The target is a MafI family immunity protein from Gottfriedia, or possibly one domain of it. Its binding site is mostly helical and rich in acidic residues, which surround nonpolar side chains such as Leu28, Val36 and Ala43.

Target sequence: MNLNSQIKNIVEGMSELSKNDIQAINELLVHDEWGVALEHLCASLIEDNINISNEQFIEIRNIGEKMKMESSLWEELNYFIR

The starting design was an 82-residue, three-helix minibinder: MTEQELENERNKRRYERYLSIFRRLAESPKVPDDLKKLIYRMVYEISSVVYRLLDGNPVDEEDEEVVDKAKEALKEIAERIR

This is the structural model for those sequences.
């Protein structure tokens, strides 16, 4: 499963994300802006105080590590694990 | 560290997350050139908030409006990315 599909699956499992954020993230994924899409996802979750599961956090972290992004991108999501 | 200093650090990270997104979009060849002005304006406005926070100022109502602007700009850019 490629990174695009992994991010898409995570977003589809997050019903608390706003419709505008889901739409924006999906458009970024369609156009292969995977890094921006992941950053947008993390920013949206934190901004809107959306709790995530431990499994969702691990998936986000794994994707960010595979893309060699800075850990600061997802680190604060630890405080949102329910 | 004071409570205000902790709050400013949280807000600095908050604005830096949006700043990172717009900096990535500024470098993307998939973003239409007519949107680069919007991106540069968002980078400027978000950076100004970060500098205010580094100077010890709390987030004010005008700074909160920058987050709203950032969300709207992200939606517009995502809808027009190629």
């Amino acid at each position: 499963m490629n990174l695009n599909s992994q991010i898409k699956n995570i977003v589809e499992g997050m019903s608390e994300l706003s419709k505008n954020d889901i739409q924006a993230i999906n458009e970024l994924l369609v156009h292969d802006e995977w890094g921006v899409a992941l950053e947008h996802l993390c920013a949206s979750l934190i901004e809107d105080n959306i709790n995530i599961s431990n499994e969702q956090f691990i998936e986000i972290r794994n994707i960010g590590e595979k893309m060699k992004m800075e850990s600061s991108l997802w680190e604060e999501l630890n405080y949102f694990i329910r | 560290m004071t409570e205000q200093e902790l709050e400013n650090e949280r807000n600095k990270r908050r604005y830096e997350r949006y700043l990172s997104i717009f900096r990535r979009l500024a470098e993307s060849p998939k973003v239409p050139d007519d949107l680069k002005k919007l991106i540069y304006r968002m980078v400027y406005e978000i950076s100004s908030v970060v500098y205010r926070l580094l100077d010890g100022n709390p987030v004010d109502e005008e700074d909160e409006e920058v987050v709203d602007k950032a969300k709207e700009a992200l939606k517009e850019i995502a809808e027009r990315i190629r």

All structures and outcomes here are computed predictions, plausible but unverified by experiment.

## Trial 1: Positions 14, 18 and 30

The binder received Arg14His, Tyr18His and Lys30Arg. Arg14 had formed a salt bridge with the target's Glu47, Tyr18 had grazed its Ala43 and Glu47, and Lys30 had lain against its His31 and Glu33, hydrogen-bonding to the His31 backbone.

These changes were predicted to hurt binding. No reliable pose emerged, though losing a positive charge beside Glu47 may have contributed.

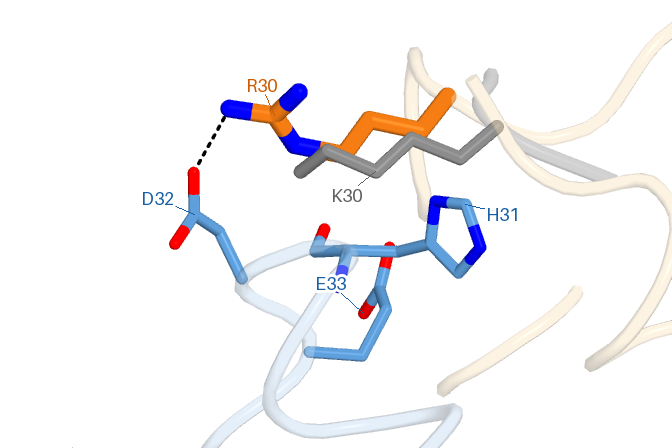
Lys30Arg near the target's His31, Asp32 and Glu33, with the old side chain gray, the new one orange and target residues blue. The close-ups each come from a single predicted structure, whose polar contacts are dashed; some don't hold up in repeat predictions, and the text doesn't count them.

## Trial 2: Positions 20 and 21

Ser20Lys and Ile21Leu altered neighbors on the binder's first helix. Both had met the target's Glu39, the serine through a hydrogen bond and the isoleucine through packing.

The pair greatly weakened predicted binding, and the complex could not be modelled confidently. Lysine complements glutamate in charge, but may have been too long here.

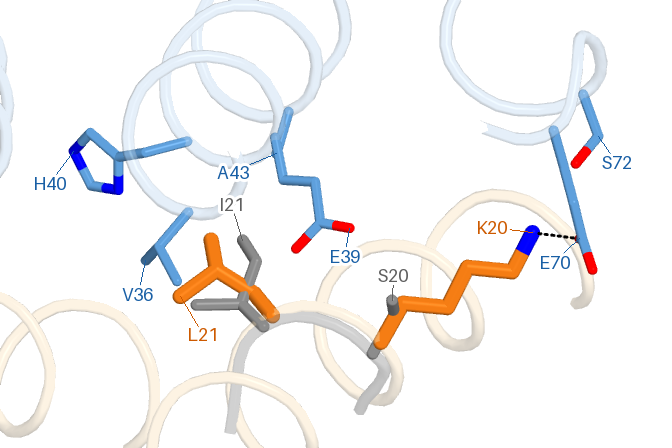
Ser20Lys and Ile21Leu near the target's Val36, Glu39, His40 and Ala43.

## Trial 3: Positions 79 and 81

Glu79Ser and Ile81Leu came next. The binder's Glu79 had brushed the target's Gln23, while Ile81 had rested on the target's His31 and made a backbone hydrogen bond to it.

The model estimated that the pair boosted binding, and this design became the current lead. Leu81 kept the His31 contacts and reached the target's Leu28, while Ser79 skimmed its Glu27. Better nonpolar packing or less negative charge near an acidic surface could explain the gain.

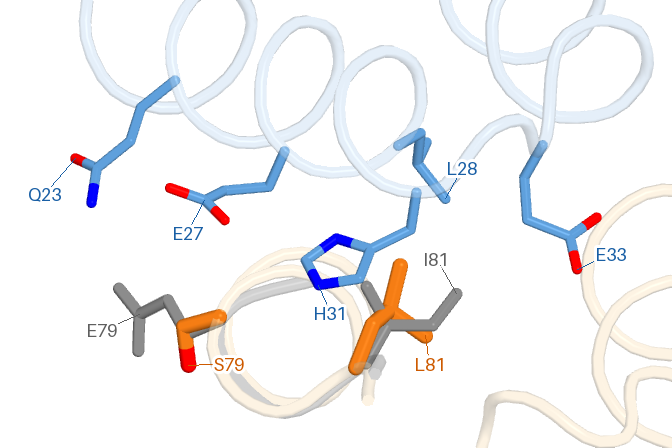
Glu79Ser and Ile81Leu near the target's Gln23, Glu27, Leu28 and His31.

## Trial 4: Positions 20 and 67

Ser20Ala removed the hydroxyl that bonded to the target's Glu39, and Val67Tyr enlarged a residue that had leaned on the target's Glu47.

Predicted binding fell sharply. Ala20 hardly reached Glu39. Tyr67 hydrogen-bonded to Glu47, but that glutamate's salt bridge shifted from the binder's Arg14 to its Lys71, which let go of the target's Asp48. The new bond may have come at the expense of better ones.

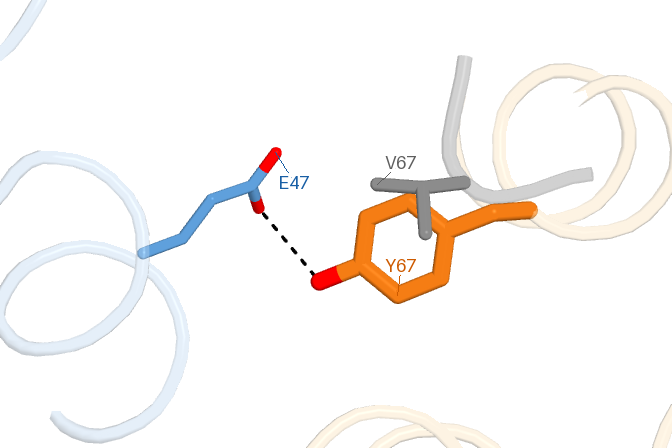
Val67Tyr beside the target's Glu47.

## Trial 5: Position 78

Ala78Arg replaced a small residue on the binder's third helix that had sat against the target's Ala24.

Predicted affinity was reduced. Arg78 gained a salt bridge with the target's Glu27 and packed against its Leu28, but other contacts vanished, including the bridge from the binder's Lys71 to the target's Asp48. The bulk probably shifted how the binder sat.

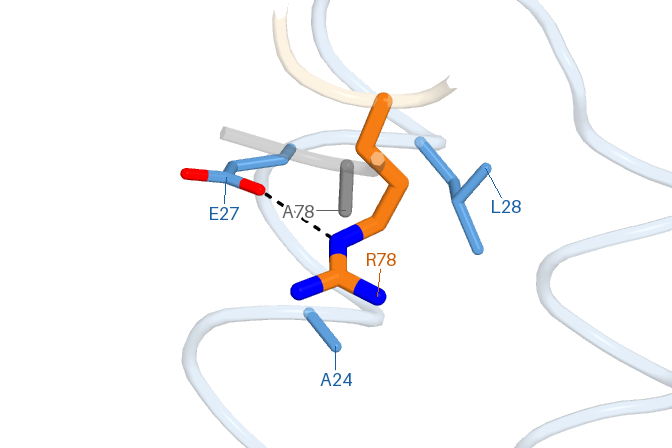
Ala78Arg near the target's Ala24, Glu27 and Leu28.

## Trial 6: Position 75

Lys75Arg exchanged one positive side chain for another. The lysine had both packed against and hydrogen-bonded to the target's Asn20.

If tested, this design would be expected to come out about level with the current lead, which stayed in place. Arginine kept the packing without the hydrogen bond, suggesting that the bond mattered little.

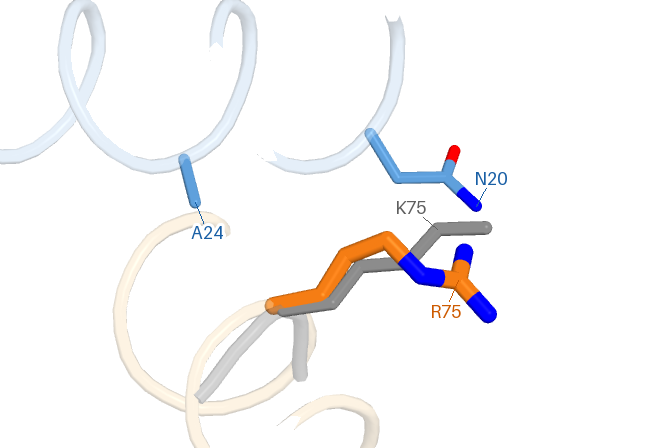
Lys75Arg near the target's Asn20 and Ala24.

## Trial 7: Position 17

Arg17Glu reversed a charge on the first helix. The arginine had stretched across the target's Ala43 and Ile46 and formed a salt bridge with its Glu76.

The change was predicted to hurt binding badly, and no dependable pose remained. Glutamate would likely repel Glu76 while covering less of the nonpolar patch.

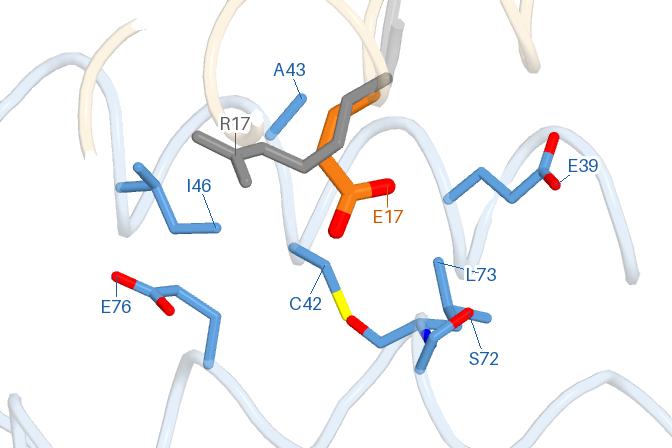
Arg17Glu near the target's Ala43, Ile46 and Glu76.

## Trial 8: Position 82

Arg82Val changed the binder's terminal residue, which had only grazed the target's His31.

It improved predicted binding and joined the current lead. Valine touched His31 just as lightly, so the contacts did not explain the gain.

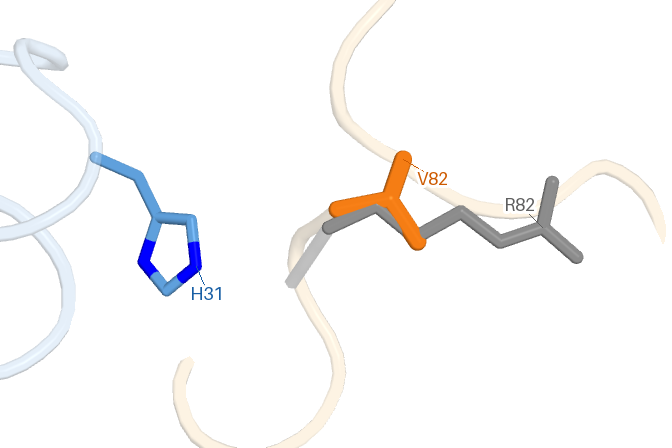
Arg82Val beside the target's His31.

## Trial 9: Positions 14, 28 and 30

Arg14His returned, with Ser28Gly and Lys30Gln. Arg14 had bridged to the target's Glu47. In the binder's loop, Ser28 had hydrogen-bonded to the target's Glu33, and Lys30 had contacted its His31 and Glu33.

The model estimated that binding was greatly diminished. His14 packed against the target's Ala43, Ile46 and Glu47, but traded the salt bridge for a hydrogen bond. Gly28 had no stable contact, and Gln30 kept only the bond to the His31 backbone. Giving up positive charge and the hold on Glu33 plausibly outweighed the added packing.

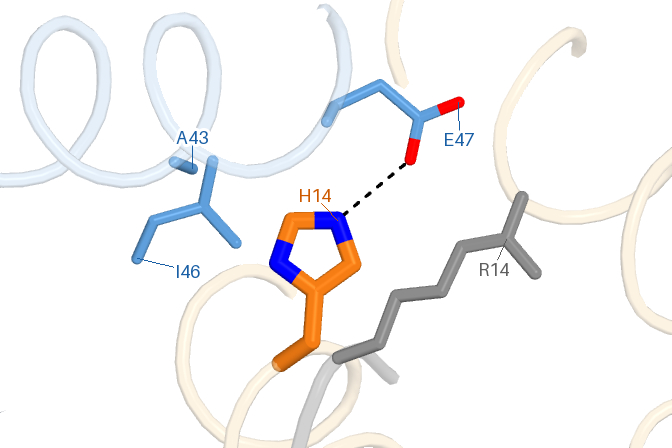
Arg14His near the target's Ala43, Ile46 and Glu47.

## Trial 10: Positions 21, 28 and 79

This trial combined Ile21Ser, Ser28Tyr and Ser79Gly. Ile21 had packed against the target's Glu39, Ser28 had bonded to its Glu33, and Ser79 had brushed its Glu27.

Predicted binding dropped steeply. Ser21 hydrogen-bonded to Glu39 and touched the target's Val36, Tyr28 merely rested on Glu33, and Gly79 lost contact. The binder's Arg17 also left the target's Ala43 and Ile46. Poorer packing along the first helix was one possible cause.

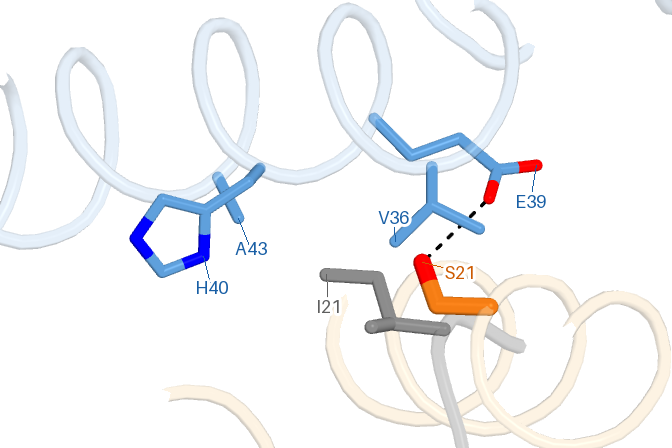
Ile21Ser near the target's Val36, Glu39, His40 and Ala43.

## Trial 11: Position 25

Leu25Trp put a large aromatic side chain where the binder's leucine had nestled against the target's Val36.

Predicted affinity was much reduced, with no trustworthy pose. Tryptophan was probably too big for the space.

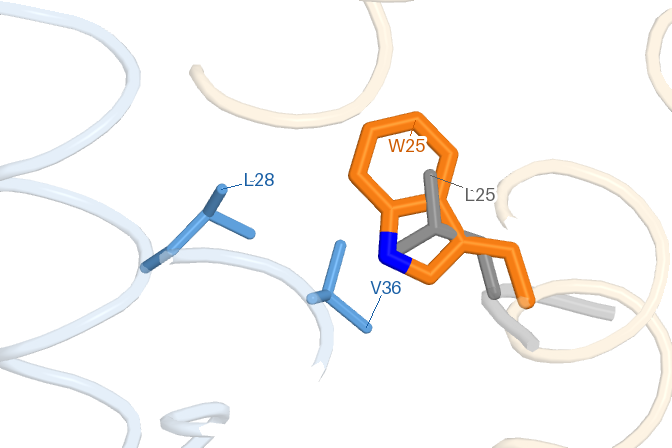
Leu25Trp near the target's Leu28 and Val36.

## Trial 12: Position 74

Leu74Ile moved the branch point of a side chain that had packed against the target's His40.

In a test, this design would be expected to beat the current lead, so it took over. Ile74 still met His40, while the binder's Tyr18 settled onto the target's Ala43 and its Lys30 gained a salt bridge to the target's Glu33. The new shape may have seated the whole binder better.

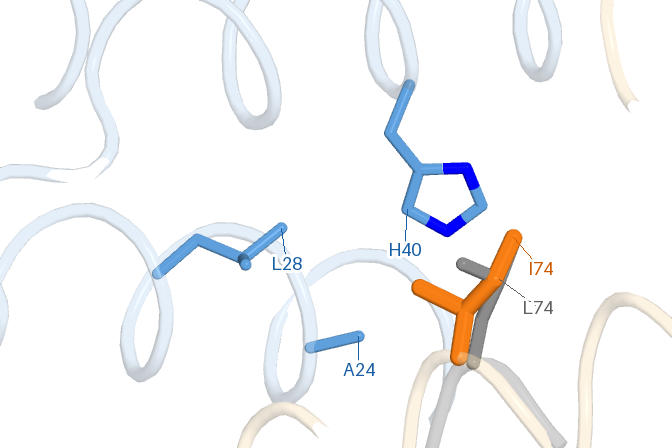
Leu74Ile near the target's Ala24, Leu28 and His40.

## Trial 13: Position 25 again

Leu25Phe offered a smaller aromatic replacement for the leucine that contacted the target's Val36.

The change was predicted to hurt binding, even though Phe25 kept Val36 and reached the target's Leu28. Together with the larger loss for tryptophan, this suggested limited room for rigid rings.

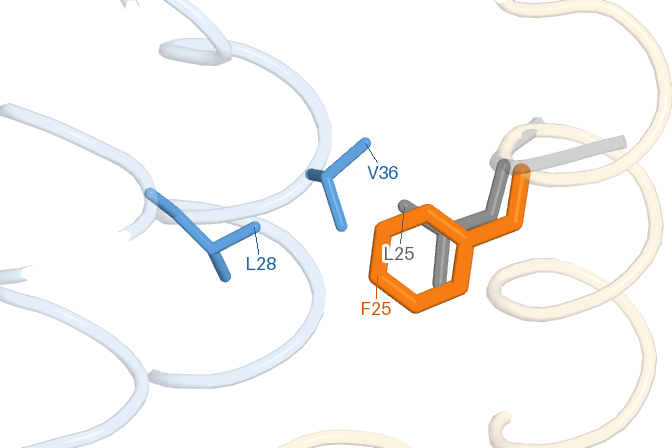
Leu25Phe near the target's Leu28 and Val36.

## Trial 14: Positions 13, 28 and 79

Arg13Gln, Ser28Phe and Ser79His arrived together. Arg13 had formed a salt bridge with the target's Glu76, Ser28 had bonded to its Glu33, and Ser79 had skimmed its Glu27.

The trio weakened predicted binding. Gln13 lost contact, and His79 remained peripheral. Phe28 packed against the target's Glu33 and Val36, but the binder's Lys30 lost its hold on the target's Asp32 and Glu33. The ring may have disturbed the loop's polar contacts.

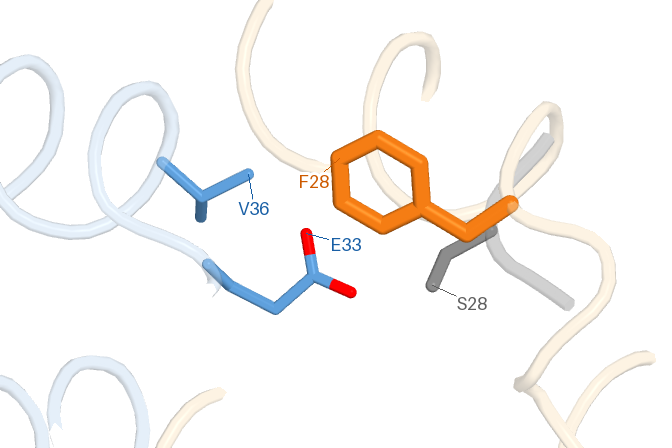
Ser28Phe near the target's Glu33 and Val36.

## Trial 15: Position 24

Arg24Lys changed a binder residue that had lain along the target's Val36 and Glu39, forming a salt bridge with the latter.

The model estimated essentially no change in binding, and the current lead stood. Lysine preserved these contacts, so a long, positive side chain seemed sufficient.

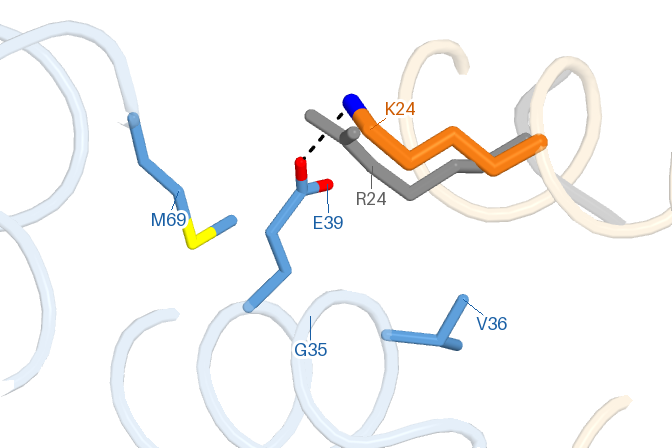
Arg24Lys near the target's Gly35, Val36, Glu39 and Met69.

## Trial 16: Positions 13, 27 and 49

The binder received Arg13Lys, Glu27Ala and Val49Ile. Only Arg13 had made steady contact, through its salt bridge to the target's Glu76.

Predicted binding rose, and all three changes were kept. Lys13 hardly reached Glu76, and Ala27 and Ile49 made no lasting contact. Elsewhere, the binder's Lys71, Glu72 and Lys75 gained contacts with the target's Asp21, Asn20 and Ala24, respectively, and its Glu64 no longer crowded the target's like-charged Glu47. The benefit was probably indirect and could not be assigned to one change.

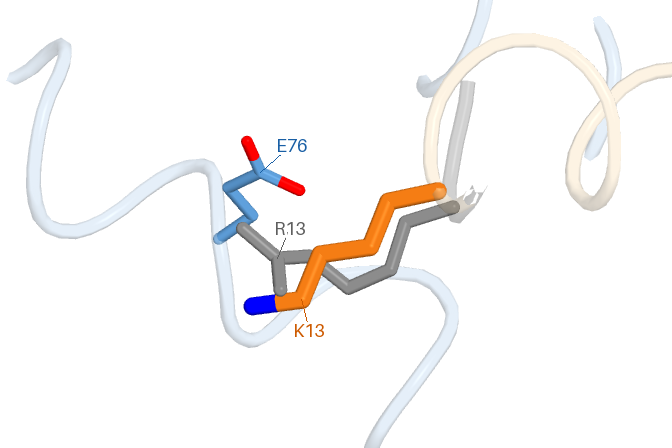
Arg13Lys beside the target's Glu76.

## What the predictions favor

The best design carried Arg13Lys, Glu27Ala, Val49Ile, Leu74Ile, Glu79Ser, Ile81Leu and Arg82Val, and was predicted to bind far better than the start.

Final sequence: MTEQELENERNKKRYERYLSIFRRLAASPKVPDDLKKLIYRMVYEISSIVYRLLDGNPVDEEDEEVVDKAKEAIKEIASRLV

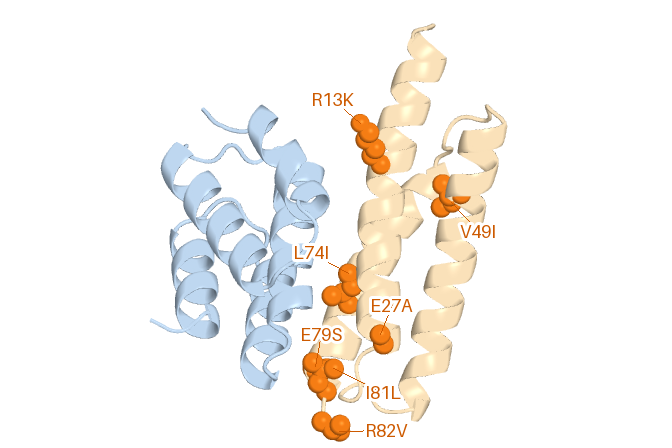
The final complex, with the target pale blue, the binder pale orange and the side chains that differ from the start as orange spheres.

The predictions favor positive binder side chains facing the target's acids: Arg14 at Glu47, Arg17 at Glu76, arginine or lysine at position 24 for Glu39, Lys30 at Glu33, and Lys71 at Asp21 and Asp48. Small hydrogen-bonding serines suit binder positions 20 and 28, although their replacements were only tried alongside other changes. The salt bridge from position 13 appears dispensable.

For packing, they favor aliphatic binder residues: Ile21 and Ile74 against the target's His40, Leu25 against its Val36, a small Ala78 by its Leu28, and Leu81 against its Leu28 and His31. They disfavor negative charge at binder position 17, aromatic rings at 25 and a bulky arginine at 78, as well as new contacts that come at the cost of established salt bridges.